User: The target is the sulfurtransferase complex subunit TusB from Spirabiliibacterium.

Target sequence: MLYTFSKSYYPEDELSLILANLRVDDAVLLWQEGVMLAQTHRTLLHALQTPCYALAQDIKARNLTALFAELPIIEQIDMAELVRVSERFHPQLAL

Starting nanobody, numbered sequentially: QVQLVESGGGSVQAGGSLRLSCAASGNIRFLDAMGWFRQAPGKEREGVAALNTEDGTTYYADSVKGRFTVSLDNAKNTVYLQMNSLKPEDTALYYCAARTLFSDEGRLPSSRYAYWGQGTQVTVSA

Here is the predicted structure of the unmutated complex.
């Protein structure tokens, strides 16, 4: 399953529960305002056992390039790569 | 958690050969791309070769085409770089790197790779 995060804020207990229940075949996508989670929840994202992706155009649009350069574990992807991520990890769960 | 450990570096005369190894361990089933980078003193890190671990697709920098071959041993979770016809300009610190997606462009900047080894030195004397 692909868990997509598009909001800049999620309740801490809800976010932690979702991330704790990820399976070996799951992945996380940060896009739109969801790229802000790398700033506000860096430790939770760094501890993930699954792939974690962030859309590069949304990072650039929010001036977060330097932040994500410090977090290579979160893979920056373009739109063509986002299509491949959604084909590899399905279904999607928008959060 | 993914760990990459390089080995096989050393010194060789021009025209010689070396084989580098990159052993991968941990949760490696997510990796779709592995590659080799190198950095010479005073230069930026550059991509050398890349491998799609699912279908075997490879990419090489123009400077190494026909001389270097990247390969995968799935049983050992090890990627190799066979370096033949070595030149003094191949002298560098060589890094193994990995990410979860292979790019058709093949020339990804180092900032696109999530997992890195410590590097192994290759020195080619004239």
């Amino acid at each position: 399953m692909l868990y997509t995060f598009s909001k800049s804020y999620y309740p801490e207990d809800e976010l932690s529960l979702i991330l704790a229940n990820l399976r070996v075949d799951d992945a996380v996508l940060l896009w739109q305002e969801g790229v802000m989670l790398a700033q506000t929840h860096r430790t939770l994202l760094h501890a993930l056992q699954t792939p974690c992706y962030a859309l590069a155009q949304d990072i650039k649009a929010r001036n977060l390039t330097a932040l994500f350069a410090e977090l290579p574990i979160i893979e920056q992807i373009d739109m063509a790569e986002l299509v491949r991520v959604s084909e590899r990890f399905h279904p999607q769960l928008a959060l | 958690q993914v760990q990459l450990v390089e080995s096989g570096g050393g010194s060789v005369q021009a025209g010689g050969s070396l084989r580098l190894s990159c052993a991968a361990s941990g949760n490696i089933r997510f990796l779709d791309a592995m590659g080799w980078f190198r950095q010479a003193p005073g230069k930026e890190r550059e991509g050398v070769a890349a491998l799609n671990t699912e279908d075997g697709t490879t990419y090489y920098a123009d400077s190494v085409k026909g001389r270097f071959t990247v390969s995968l041993d799935n049983a050992k979770n090890t990627v190799y770089l066979q370096m033949n016809s070595l030149k003094p300009e191949d002298t560098a610190l060589y890094y193994c790197a990995a990410r979860t997606l292979f790019s058709d462009e093949g020339r990804l900047p180092s900032s696109r790779y999530a997992y890195w080894g410590q590097g192994t030195q290759v020195t080619v004397s004239a």

Nothing here is measured: all structures and binding outcomes come from computation.

What do the CDR3 mutations T100A, S103G and R112Y do?

Advisor: Predicted binding is far weaker, with no reliable pose. Thr100 loses the hydroxyl that bonds to Tyr53 and Glu75 on the target's strands, and Arg112 loses the charge that pairs with target Glu81. Either could matter, whereas Ser103 only grazes the target.

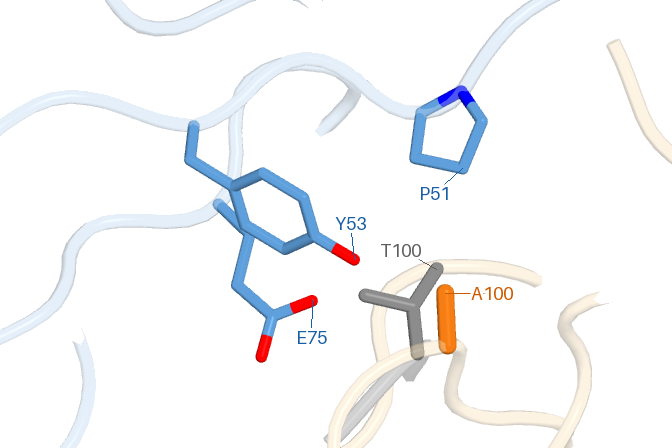
T100A beside target Pro51, Tyr53 and Glu75, with the old side chain gray, the new one orange and target residues blue. The close-ups each come from a single predicted structure, whose polar contacts are dashed; a bond that most other predictions lack is treated as absent in the text.

User: And R29K with F30E, in CDR1?

Advisor: The mutant scores below the baseline and has no dependable pose. Arg29 only brushes target Val24, but Phe30 rests on target Pro51. Replacing that ring with an acid near target Asp25 is plausibly unfavorable.

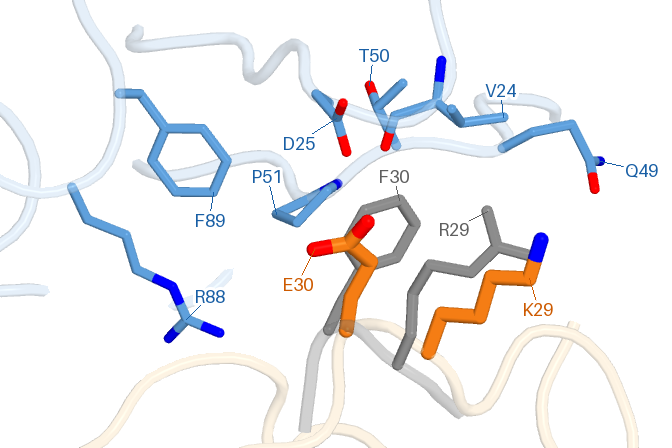
F30E and R29K, laid onto the earlier pose, near target Val24, Asp25 and Pro51.

User: What about R29K with F102L and Y115R in CDR3?

Advisor: That brings a large predicted loss, and the pose is uncertain. Phe102 bonds to target Arg84 through its backbone, which leucine could also do. Arginine may poorly replace Tyr115 against the target's hydrophobic Ile73, though no mutation is isolated.

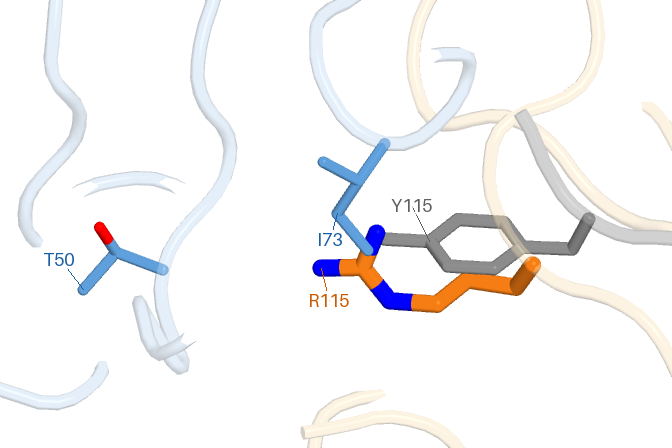
Y115R near target Thr50 and Ile73.

User: How about D32A, T53V and R107L, one in each CDR?

Advisor: Predicted binding is essentially unchanged, so the baseline stays. Ala32 gives up Asp32's salt bridge to target Arg88, suggesting that it is dispensable. Binder positions 53 and 107 make no lasting contact before or after.

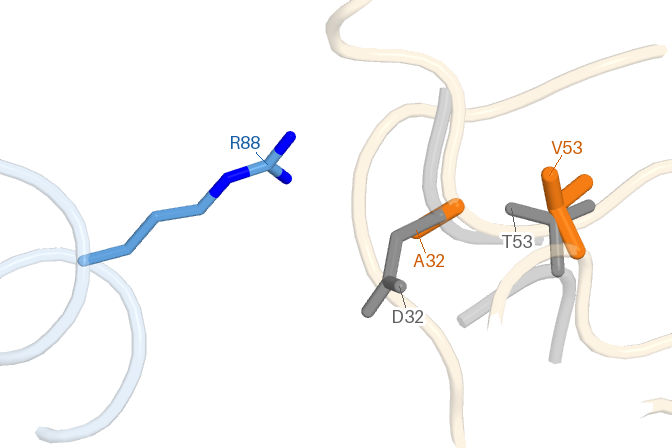
D32A and T53V, with target Arg88.

User: What does R112K do alone?

Advisor: It scores level with the baseline and is not kept. Lysine loses arginine's salt bridge to target Glu81 and its hydrogen bond to the target's Gln76 backbone. Those contacts seem nonessential, at least while the positive charge remains.

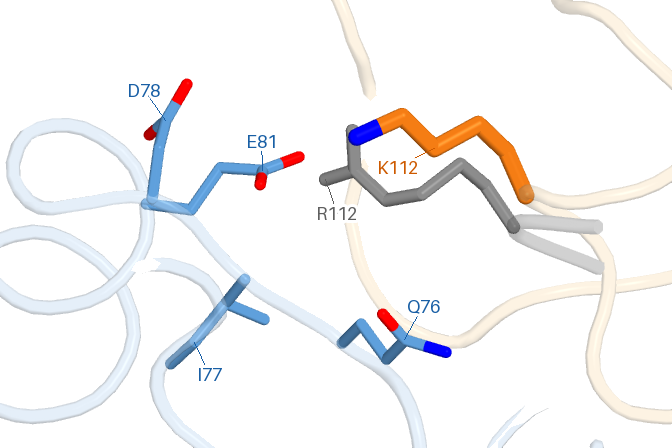
R112K near target Gln76, Asp78 and Glu81.

User: And S103K with D104E, in CDR3?

Advisor: The predicted effect is negative, with no trustworthy pose. Ser103 lightly touches Glu81 and Arg84 on the target's helix, while Asp104 has no steady partner. Lysine may be too long here, but the contacts don't settle it.

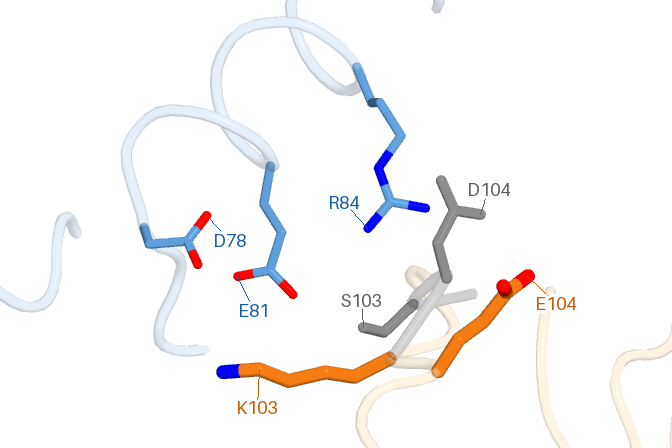
S103K and D104E near target Asp78, Glu81 and Arg84.

User: What happens with F30M, D32S and R112L?

Advisor: This is a much poorer predicted binder that cannot be placed reliably. It removes the ring on target Pro51 and the charges pairing with target Arg88 and Glu81. Each salt bridge was expendable separately, so the losses may add up.

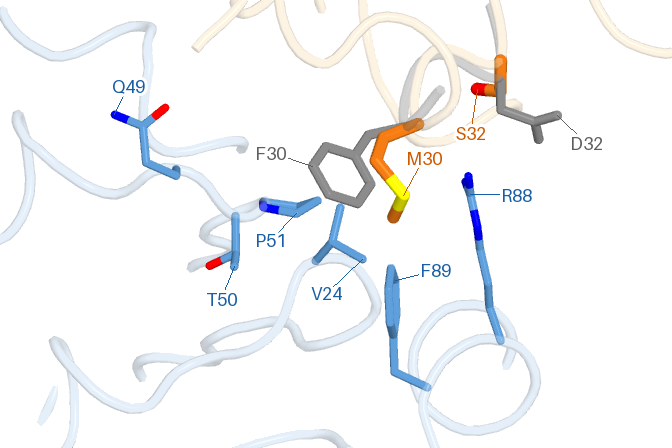
F30M and D32S near target Pro51, Arg88 and Phe89.

User: And F30Y, with P109T in CDR3?

Advisor: Predicted binding is stronger, and this becomes the baseline. Tyr30 keeps the backbone bond to target Arg88, lies against Arg88 and Phe89 instead of Pro51, and hydrogen-bonds to target Asp25. A ring with a polar tip probably suits this mixed surface. Position 109 stays out of contact, though an indirect contribution is possible.

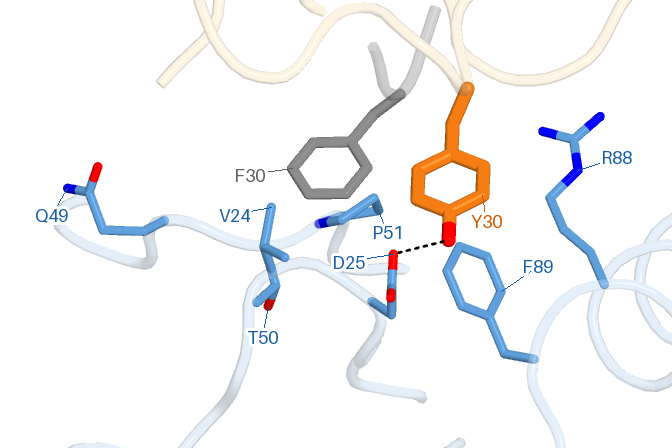
F30Y among target Asp25, Pro51, Arg88 and Phe89.

User: What about F102L with S103K?

Advisor: It scores far below the new baseline. Leu102 keeps the backbone bond to target Arg84, and Lys103 even gains a salt bridge to target Glu81. However, binder Gln1, Asn27 and Arg99 lose their packing against target Gln49, Val24 and Glu75, respectively. A local gain may be unsettling the wider fit.

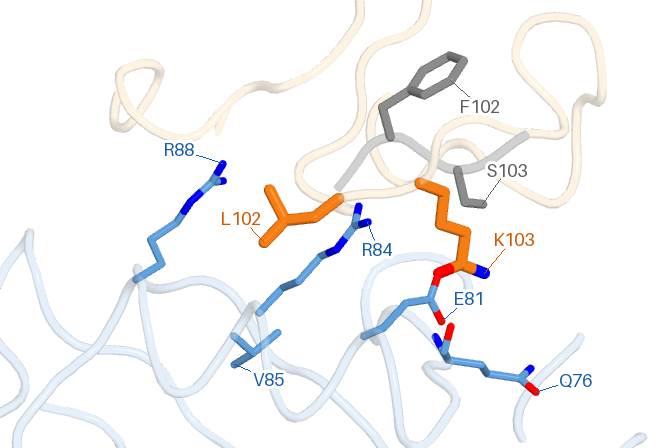
S103K and F102L near target Glu81, Arg84 and Val85.

User: And R29K and Y30F, with Y113R in CDR3?

Advisor: The predicted loss is large, leaving no clear pose. Phe30 lacks the hydroxyl that bonds to target Asp25, which is also Arg29's salt-bridge partner. Tyr113 hardly touches target Pro72. Since the starting design docks with Phe30, that reversion alone seems an incomplete explanation.

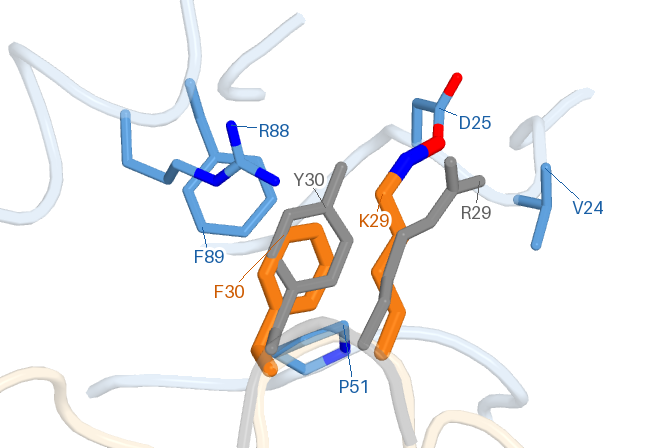
Y30F and R29K near target Asp25, Arg88 and Phe89.

User: How do N27I in CDR1 and R99K and R112G in CDR3 fare?

Advisor: Predicted binding is much weaker, and no convincing pose emerges. In the baseline, Asn27 bonds to the target's Val24 backbone, Arg99 pairs with target Glu75 and Glu81, and Arg112 touches only lightly. Disturbing both loops together may cost too much.

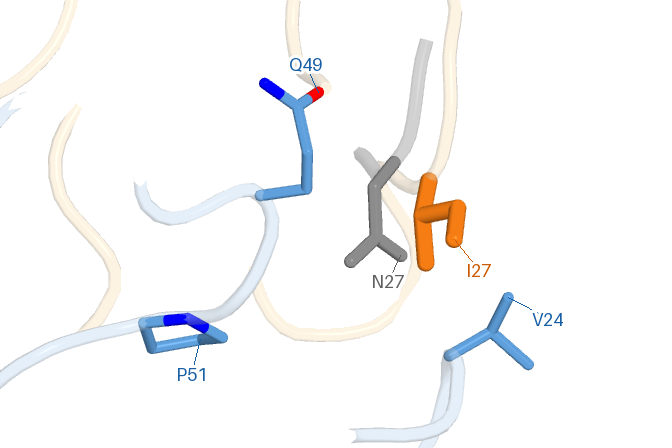
N27I near target Val24, Gln49 and Pro51.

User: What about D32L, with L101I and F102P in CDR3?

Advisor: The predicted gain is large, and all three are carried forward. Leu32 lies against target Arg88, whose salt bridge passes from Asp32 to binder Glu54. Ile101 trades contact with target Arg84 for Glu75 and Ile77, keeping Glu81. Pro102 retains the backbone bond to Arg84 and nestles against the helix at Arg84, Val85 and Arg88. Nonpolar groups can cover the carbon stems of charged residues, and proline may stiffen the loop, but the credit cannot be divided.

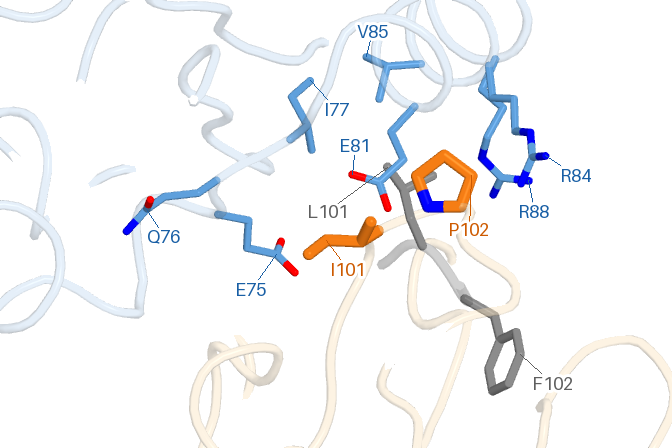
L101I and F102P against target Glu75, Ile77, Arg84 and Val85.

User: And Y30E and P102K, with E54W in CDR2?

Advisor: The mutant scores far below the baseline, without a credible pose. It puts an acid by target Asp25 and a base by target Arg84 and Arg88, while removing Glu54's salt bridge. Repulsion and lost packing are both plausible causes.

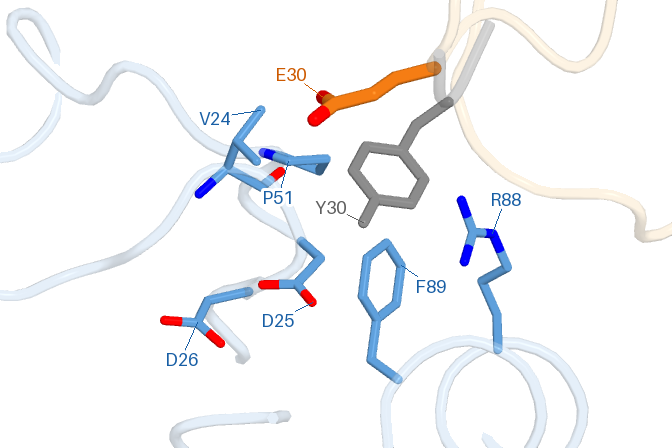
Y30E near target Asp25, Pro51 and Phe89.

User: What does R107V do alone, in CDR3?

Advisor: It makes a better predicted binder and becomes the baseline. Neither residue has steady target contact. Elsewhere, Pro102 gains contact with target Glu81, while Gln1 and Ile101 each lose a hydrogen bond. These shifts don't clearly explain the gain.

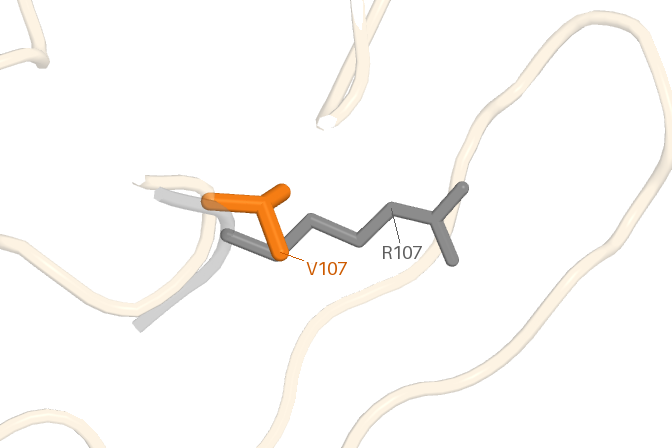
R107V, with no target residue close enough to draw.

User: And R29K, Y30W and M34V, all in CDR1?

Advisor: The predicted effect is positive, so all three join the baseline. Lys29 preserves the salt bridge to target Asp25, and position 34 remains out of contact. Trp30 exchanges tyrosine's hydrogen bonds to Asp25 for one to the target's Val24 backbone, and adds Arg88 to the packing against Asp25, Pro51 and Phe89. Its broader ring may help, though it is not tested alone.

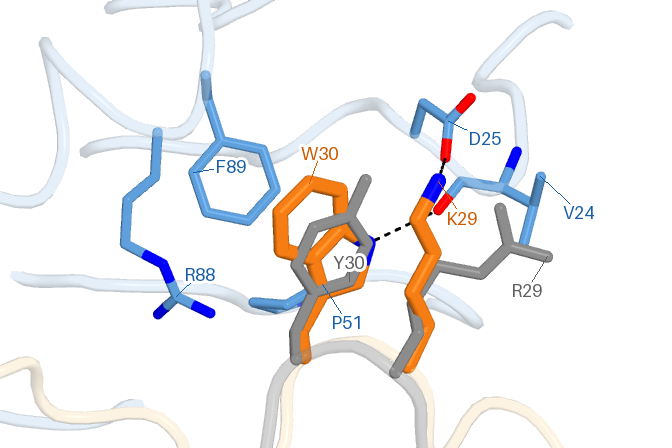
Y30W and R29K near target Val24, Asp25, Arg88 and Phe89.

User: What about W30V with T100S?

Advisor: Predicted binding is about the same, and the baseline stands. Val30 retains only target Pro51, and Lys29 loses its salt bridge. Ser100 keeps backbone bonds to target Tyr53 and Glu75 and sits against Pro51 and Tyr53, but loses threonine's side-chain bonds. New contacts from Asn27 to target Val24 and Pro102 to target Arg88 may compensate.

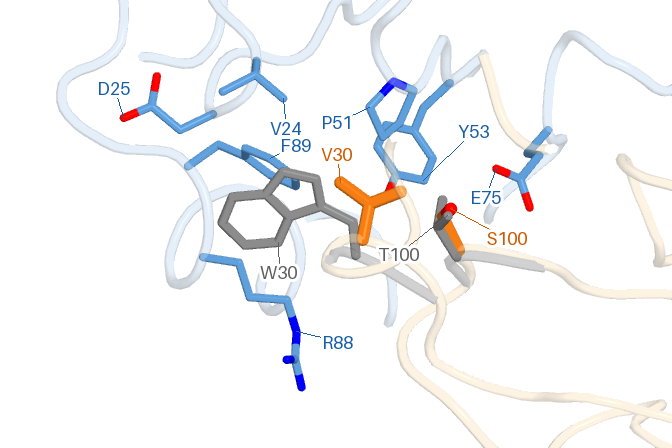
T100S and W30V near target Pro51, Tyr53 and Glu75.

User: And T100I alone?

Advisor: Predicted binding is far weaker, with no settled pose. Isoleucine replaces the hydroxyl facing target Tyr53 and Glu75 with a bulkier, nonpolar group. Since the serine mutant holds up and the alanine mutant does not, this site probably favors a small polar residue.

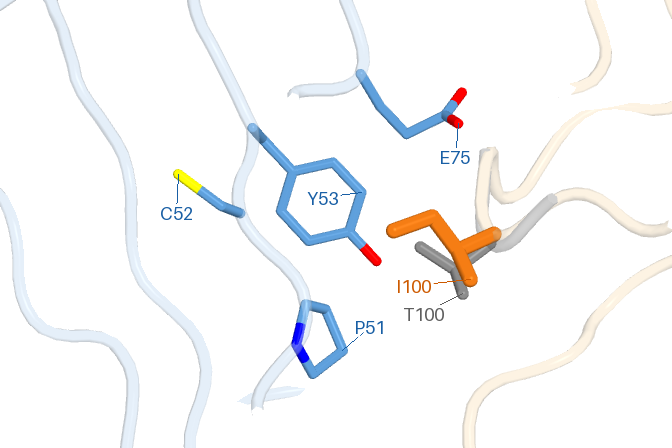
T100I beside target Pro51, Tyr53 and Glu75.

User: Which design is best overall, and what does this target want?

Advisor: The best combines R29K, Y30W and M34V with the earlier D32L, L101I, F102P, R107V and P109T. Its predicted binding is far stronger than at the start, with a confidently modelled interface.

Final sequence: QVQLVESGGGSVQAGGSLRLSCAASGNIKWLLAVGWFRQAPGKEREGVAALNTEDGTTYYADSVKGRFTVSLDNAKNTVYLQMNSLKPEDTALYYCAARTIPSDEGVLTSSRYAYWGQGTQVTVSA

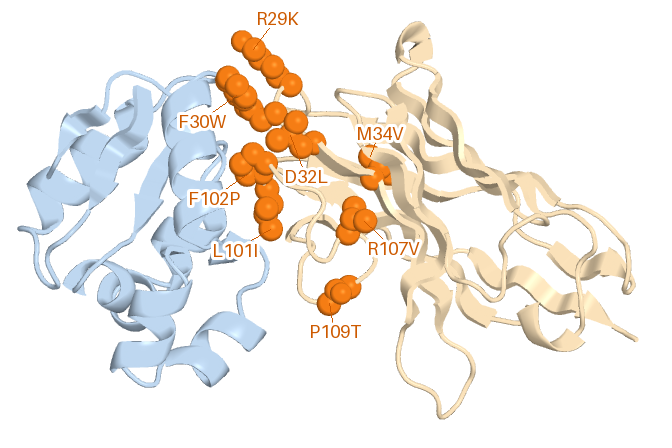
The final complex, with the target pale blue, the binder pale orange and side chains that differ from the start as orange spheres.

The predictions favor threonine or serine at binder position 100, its backbone bonded to target Tyr53 and Glu75. Beside it, they favor compact nonpolar Ile101 and Pro102 against the target's Ile77 and the Glu81 to Val85 stretch, with Leu32 on target Arg88. Binder position 30 does well with tyrosine or tryptophan among target Asp25, Pro51 and Phe89, although valine is tolerated alongside Ser100. Arginine or lysine fits binder position 29, facing target Asp25, and 112, near target Glu81.

The clearest thing to avoid is a bulky nonpolar residue at binder position 100. Glutamate at 30, lysine at 102 or 103, and uncharged residues at 112 also accompany predicted losses, though only in combination with other mutations. Overall, the predictions appear to favor close packing and backbone hydrogen bonds over extra salt bridges.